A protein surface that mixes exposed hydrocarbon with charged side chains poses two problems at once: a binder must cover the nonpolar groups, and it must compensate any polar group that it strips of water. The site considered here, on an OmpA-like domain-containing protein from an Ignavibacteriota bacterium, was such a mixture, and the binder was a nanobody of 122 residues. All structures and binding effects were predicted by computation, and none was measured.

Target sequence: MYVVGHTDMTGGFEYNVGLSLKRAHAVVKALVNEYDIVAERLAGKGAGPLCPVGSNKNENGRKLNRRVELVEM

Starting nanobody: QVQLAESGGGLVQAGGSLRLSCAASGRTFSIDFVGWFRQAPGKERDFVAGILLSSDRTYYADSVKGRFTITRDNYKNTLYLQMDSLKPEDTAVYYCKGLLLSDDSPDVSFVWGQGTLVTVSS

Residues are numbered sequentially along each chain, without an antibody numbering scheme. In the starting model, the nanobody's framework and its binding loops CDR1 and CDR3 gathered around the target's Tyr35. CDR3 also reached toward target Arg23 and Arg66, while CDR2 lay against the strand bearing target Val68 and Leu70. Each candidate was made by substitution in the incumbent, the best nanobody so far, and replaced it only if predicted to bind better.

The first candidate carried threonine in place of Leu101 and could be called a heavy loser in predicted binding. This CDR3 leucine had rested against the target's Arg23 and Arg67, whereas the variant could not be docked with confidence. Arginine offers a hydrocarbon stem beneath its charge, and the shorter, more polar threonine presumably covered such surfaces poorly.

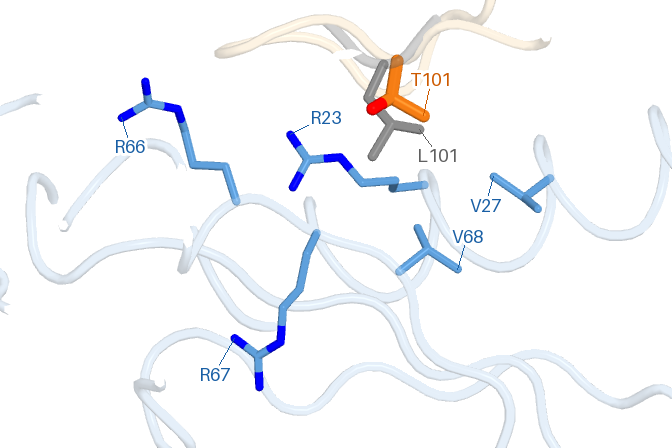
Threonine in place of Leu101 near target Arg23 and Arg67, with the old side chain gray, the new one orange and target residues blue. Only one of the repeated predictions is pictured each time, with dashes for its possible hydrogen bonds; the text follows the consensus of the predictions, so the two can differ.

For methionine in place of Leu52, in CDR2, the bottom line was improved predicted binding. Both side chains lay against the target's Leu70, but methionine is longer and more flexible and may have fitted the nonpolar surface better. Elsewhere, the nanobody's Arg57 gained contact with target Met1, and its Asp103 no longer sat near the like charge of target Glu59. This candidate became the incumbent.

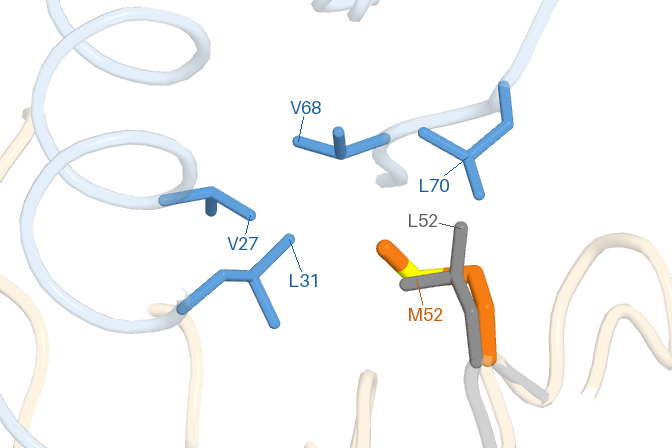
Methionine in place of Leu52, with target Val27, Leu31, Val68 and Leu70.

Serine in place of Asp107 seemed not to matter for computed binding. Neither residue at this CDR3 position touched the target consistently, so removing the charge probably had little to disturb. The aspartate stayed.

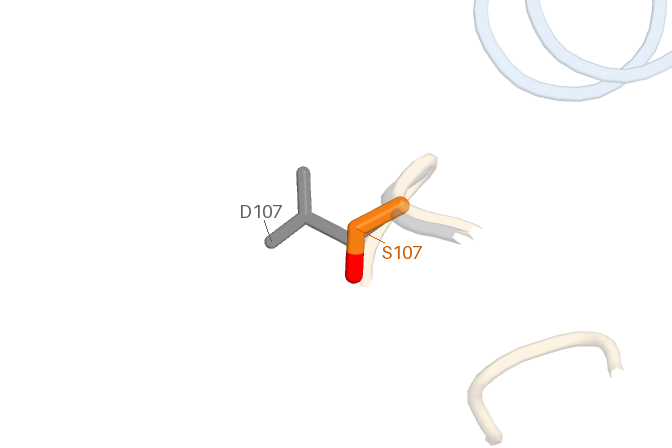
Serine in place of Asp107, with no target residue near enough to be drawn.

Taken alone, aspartate in place of Phe29 was expected to bind about as tightly as the incumbent. The CDR1 phenylalanine had leaned on the target's Lys63, and aspartate kept that contact while adding a salt bridge. However, the nanobody's Arg27 now lay near the positive charges of target Lys63 and Arg66, which may have offset any gain. The substitution was set aside.

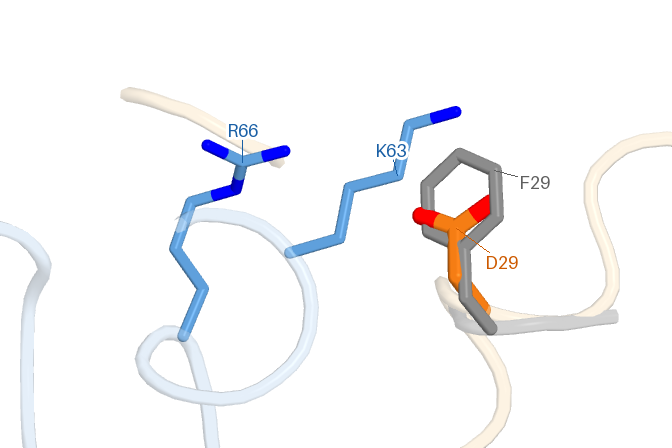
Aspartate in place of Phe29, with target Lys63 and Arg66.

When valine in place of Pro106 was evaluated, predicted binding was much weaker. Proline had touched the target's Leu19 and Lys22, but valine reached only Lys22. Although the nanobody's Ser105 gained a backbone hydrogen bond to target Arg23, its Asp104, Leu101 and Asp32 lost contacts with target Tyr15, Arg67 and Val68, respectively. Such scattered changes suggested that the rigid proline ring had helped hold CDR3 in shape.

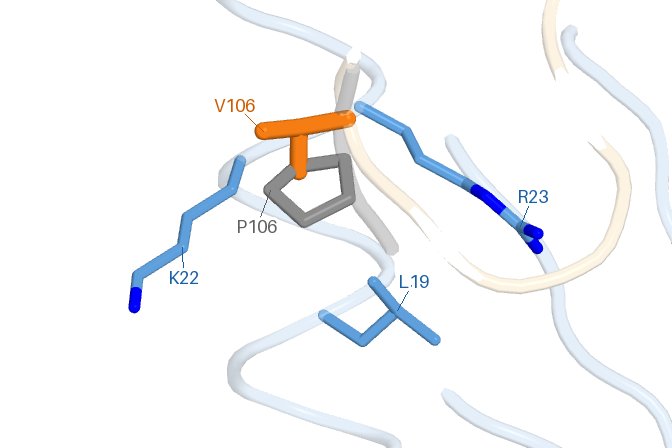
Valine in place of Pro106, with target Leu19, Lys22 and Arg23.

Against the target, the candidate with glutamate in place of Gly35 performed far worse in the predictions. This CDR1 glycine had only grazed the target's Tyr35, and the variant yielded no reliable complex. Having no side chain, glycine probably left room for the tyrosine ring that a larger residue would crowd.

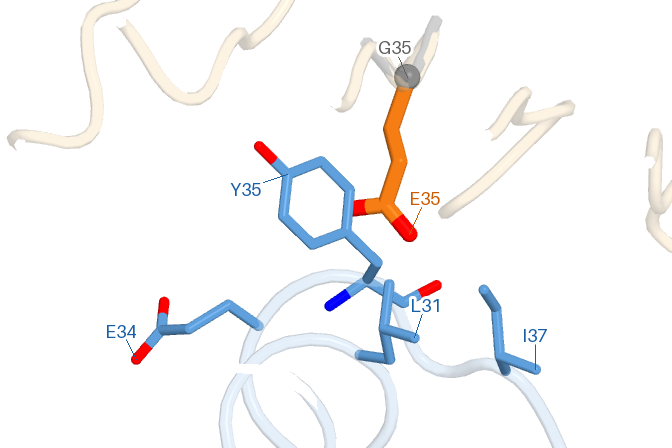
Glutamate in place of Gly35, laid onto the earlier design's pose, with target Leu31, Glu34, Tyr35 and Ile37.

Tryptophan in place of Asp103 could be counted a loser in predicted binding. The CDR3 aspartate had both touched the target's Arg66 and formed a salt bridge with it, while tryptophan kept only the packing. A large ring apparently could not make up for the loss of a polar partner for the arginine.

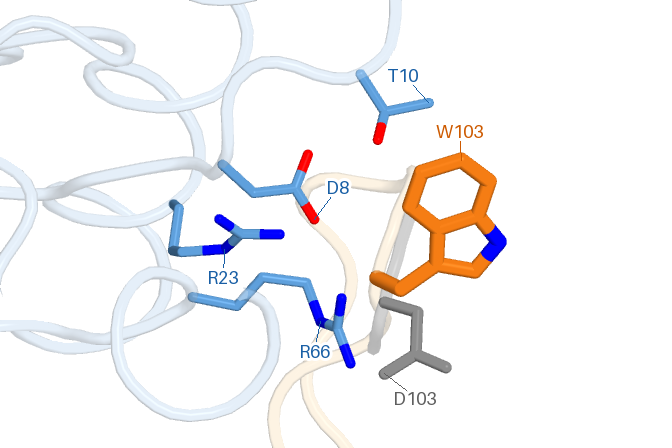
Tryptophan in place of Asp103, with target Asp8, Thr10, Arg23 and Arg66.

The verdict on alanine in place of Asp32, in CDR1, was stronger predicted binding. Aspartate had lain against the target's Val68 and hydrogen-bonded to its backbone, whereas alanine made no lasting contact. The nanobody's Met52 now reached Val68, though its Phe47 lost touch with target Ile37. One reading is that holding a carboxylate against a nonpolar residue had cost more in lost hydration than the hydrogen bond repaid. Ala32 joined Met52 in the incumbent.

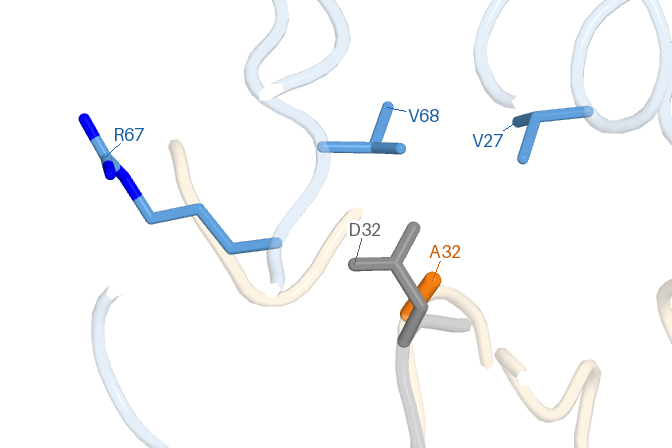
Alanine in place of Asp32, with target Val27, Arg67 and Val68.

Isoleucine in place of Phe33, together with tryptophan in place of Leu101, seemed to hurt computed binding severely. The CDR1 phenylalanine had covered the target's Leu31, Tyr35 and Ile37, and the leucine had fitted against target Arg23, Arg67 and Val68. No dependable binding arrangement emerged. Lost aromatic surface or added bulk could each have been responsible, and the pairing could not distinguish them.

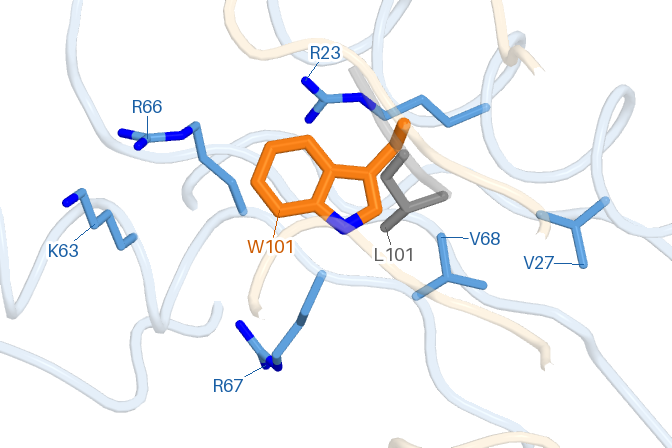
Tryptophan in place of Leu101, with target Arg23, Arg67 and Val68.

Taken together, serine in place of Gly35 and leucine in place of Lys97 were expected to bind far less tightly than the incumbent. The lysine, in CDR3, had formed a salt bridge with the target's Glu34, packed against target Tyr35 and made a backbone hydrogen bond to it. Leucine could supply no charge, and serine added bulk beside the same tyrosine. The complex could not be modelled convincingly, and neither substitution could be blamed separately.

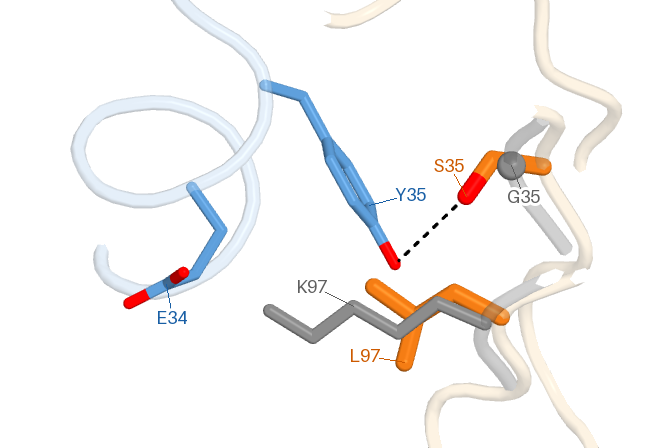
Leucine in place of Lys97 and serine in place of Gly35, with target Glu34 and Tyr35.

Aspartate in place of Phe29 was evaluated again, now alongside Ala32, and was predicted to bind more strongly than the incumbent. It touched the target's Lys63 as phenylalanine had, this time without a salt bridge. The nanobody's Arg27 also met Lys63, and again lay near its charge and that of target Arg66. An acid may have suited these positive surroundings, but the contacts did not explain why the two attempts differed. Asp29 was carried forward.

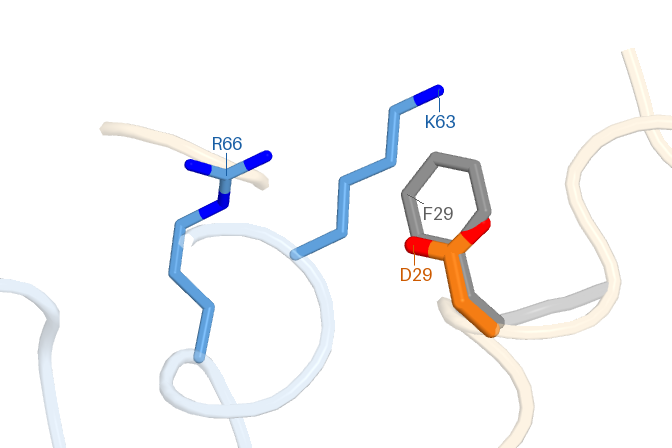
Aspartate in place of Phe29 in the Ala32 background, with target Lys63 and Arg66.

With arginine in place of Leu101, predicted performance against the target fell far below the incumbent's. Leucine's contacts with target Arg23, Arg67 and Val68 gave way to packing on target Arg66 and a hydrogen bond to its backbone, which brought two positive charges together. The nanobody's Arg27 also lost contact with target Lys63. Together with the threonine result, this suggested that the position needed a nonpolar side chain of about leucine's size.

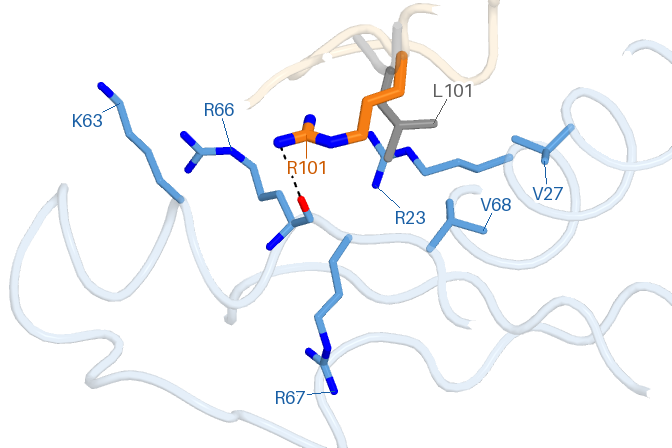
Arginine in place of Leu101, with target Arg23, Arg66, Arg67 and Val68.

Lysine in place of Ser102, in CDR3, could be called a loser in modelled binding. The backbone hydrogen bond to the target's Arg23 survived, while the nanobody's Ser55 lost contact with target Leu70. The local contacts offered no clear cause, although extra positive charge may have been unwelcome on a loop facing several arginines.

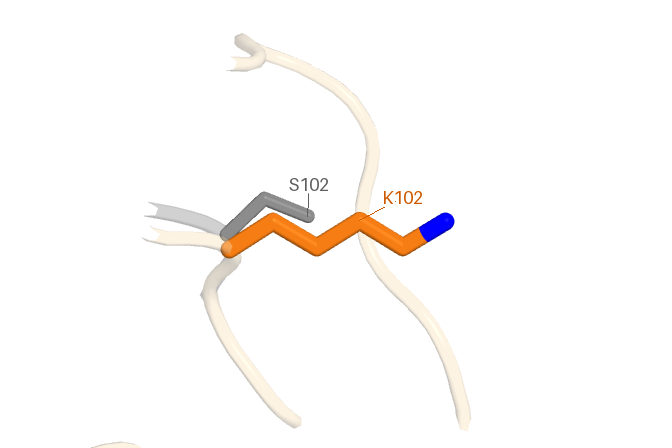
Lysine in place of Ser102, with no target residue near enough to be drawn.

For phenylalanine in place of Lys97, the upshot was much poorer predicted binding. Where lysine had engaged both Glu34 and Tyr35 of the target, the variant settled into no credible pose. With Gly35 untouched, the loss could now be assigned to position 97. Lysine probably suited it by laying a slender hydrocarbon chain along the tyrosine and presenting a charge to the glutamate, which neither phenylalanine nor leucine could do.

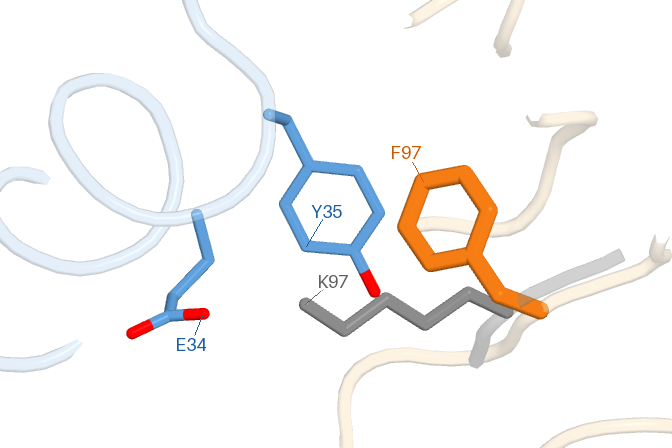
Phenylalanine in place of Lys97, laid onto the earlier design's pose, with target Glu34 and Tyr35.

Arginine in place of Met52 appeared to harm computed binding greatly. Methionine had covered the target's Val68 and Leu70. Arginine instead formed a salt bridge with target Glu69, and the nanobody adopted a different pose. Since leucine and methionine had both served here, the new ion pair was probably a poor exchange for nonpolar packing.

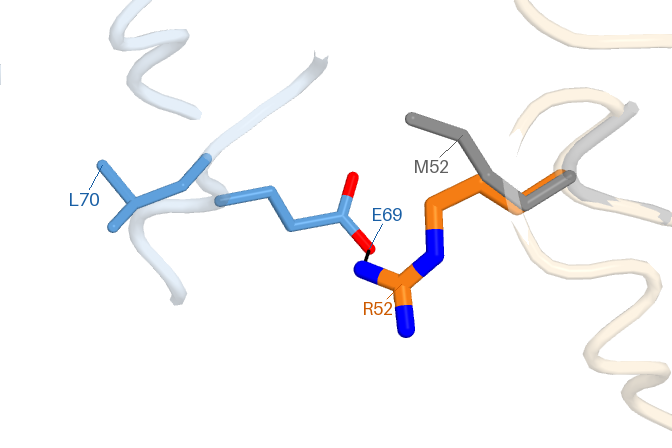
Arginine in place of Met52, the old binder laid onto the new pose, with target Glu69 and Leu70.

On its own, glycine in place of Arg27 was expected to bind less tightly than the incumbent. The CDR1 arginine had sat near the like charges of target Lys63 and Arg66, but it had also packed against Lys63, and glycine made no regular contact. The nanobody also lost the contact of Ser55 with target Leu70 and the hydrogen bond from Tyr59 to target Glu40. Lost packing or a looser loop may have outweighed the relief from repulsion.

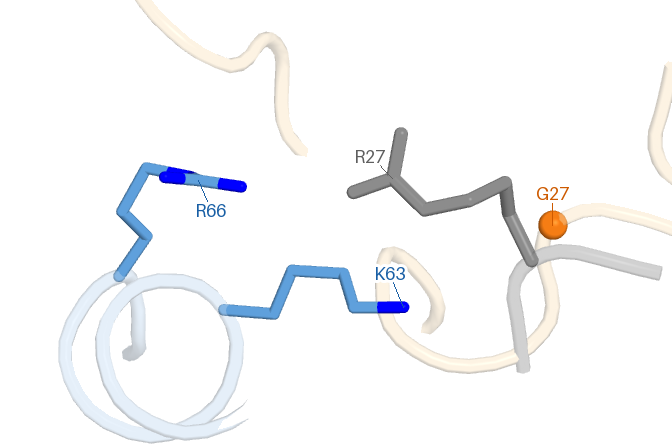
Glycine in place of Arg27, with target Lys63 and Arg66.

Evaluation of isoleucine in place of Gly35 gave far weaker predicted binding. Isoleucine pressed on the target's Tyr35, which glycine had scarcely reached, but the nanobody's Phe33 lost its own contact with that ring. Other changes, including a salt bridge from its Asp29 to target Lys63, did not compensate. Acidic, small polar and nonpolar replacements had now all fared badly, serine only as part of a pair, which suggested that the empty space itself was useful.

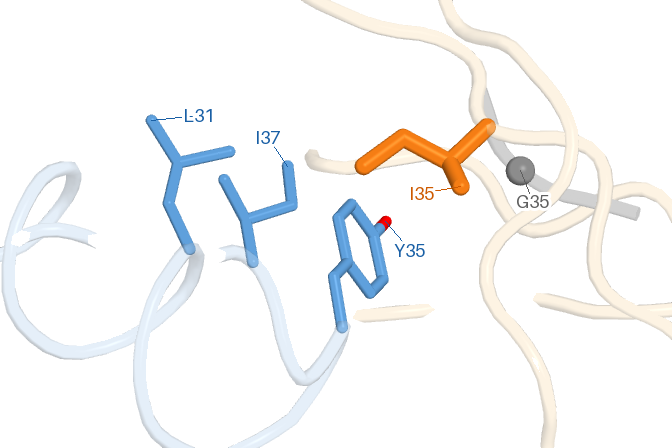
Isoleucine in place of Gly35, with target Leu31, Tyr35 and Ile37.

Against the target, the candidate with asparagine in place of Asp103 and tyrosine in place of Asp104 was predicted to outperform the incumbent. Asparagine exchanged the salt bridge to target Arg66 for a hydrogen bond, kept the backbone bond to target Arg23, and removed a like charge near target Glu59. Asp104 had offered only a backbone hydrogen bond to target Tyr15. Tyrosine retained it, and both packed against and hydrogen-bonded to target Asp8, Thr10 and Arg66. The nanobody's Arg27 meanwhile drew away from target Lys63. A ring tipped with a hydroxyl plausibly suited this polar patch, but neither substitution was tested alone. Both entered the incumbent.

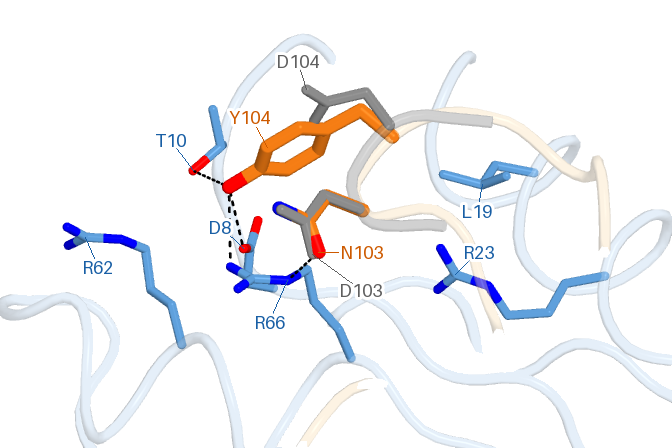
Asparagine in place of Asp103 and tyrosine in place of Asp104, with target Asp8, Thr10, Arg23 and Arg66.

Glutamate in place of Asp29 could be called neutral for predicted binding. Both acids touched the target's Lys63, and although the nanobody's Arg57 gained packing against target Glu40, the longer side chain brought no evident advantage. Aspartate remained.

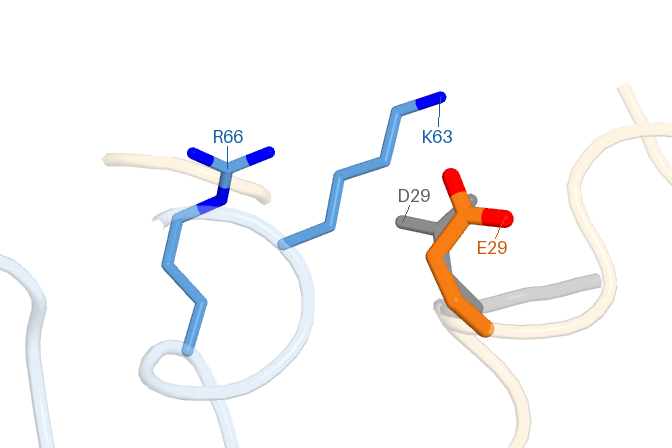
Glutamate in place of Asp29, with target Lys63 and Arg66.

The best design overall therefore carried Asp29, Ala32, Met52, Asn103 and Tyr104. Its interface was modelled with confidence, and it was predicted to bind far better than the starting nanobody.

Final nanobody: QVQLAESGGGLVQAGGSLRLSCAASGRTDSIAFVGWFRQAPGKERDFVAGIMLSSDRTYYADSVKGRFTITRDNYKNTLYLQMDSLKPEDTAVYYCKGLLLSNYSPDVSFVWGQGTLVTVSS

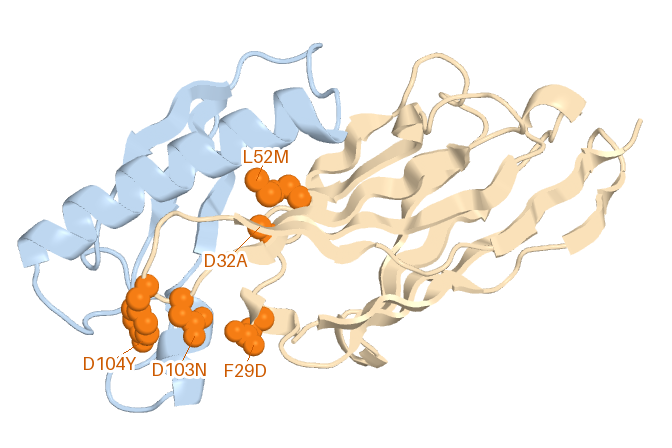
The final complex, with the target pale blue, the nanobody pale orange and side chains that differ from the start as orange spheres.

The predictions favored a binder that enclosed the target's Tyr35 with aromatic and aliphatic groups, supplied here by Phe33, Phe37, Phe47, Leu99 and Phe110. Beside these, they favored glycine at nanobody position 35 and lysine at 97, paired with target Glu34. Nonpolar side chains of moderate size were preferred at two further positions: methionine at 52, over target Val68 and Leu70, and leucine at 101, against target Arg23, Arg67 and Val68. Proline was favored at nanobody position 106 and alanine at 32. Toward the edges, the predictions favored asparagine and tyrosine together at 103 and 104, hydrogen-bonding around target Arg66, and, less consistently, an acid at 29 beside target Lys63.

They disfavored new positive charges at nanobody positions 52, 101 and 102, a side chain at 35, a nonpolar residue at 97, tryptophan at 103 and glycine at 27. A new salt bridge did not by itself ensure better predicted binding, and seemed worth having only when the packing around it was preserved.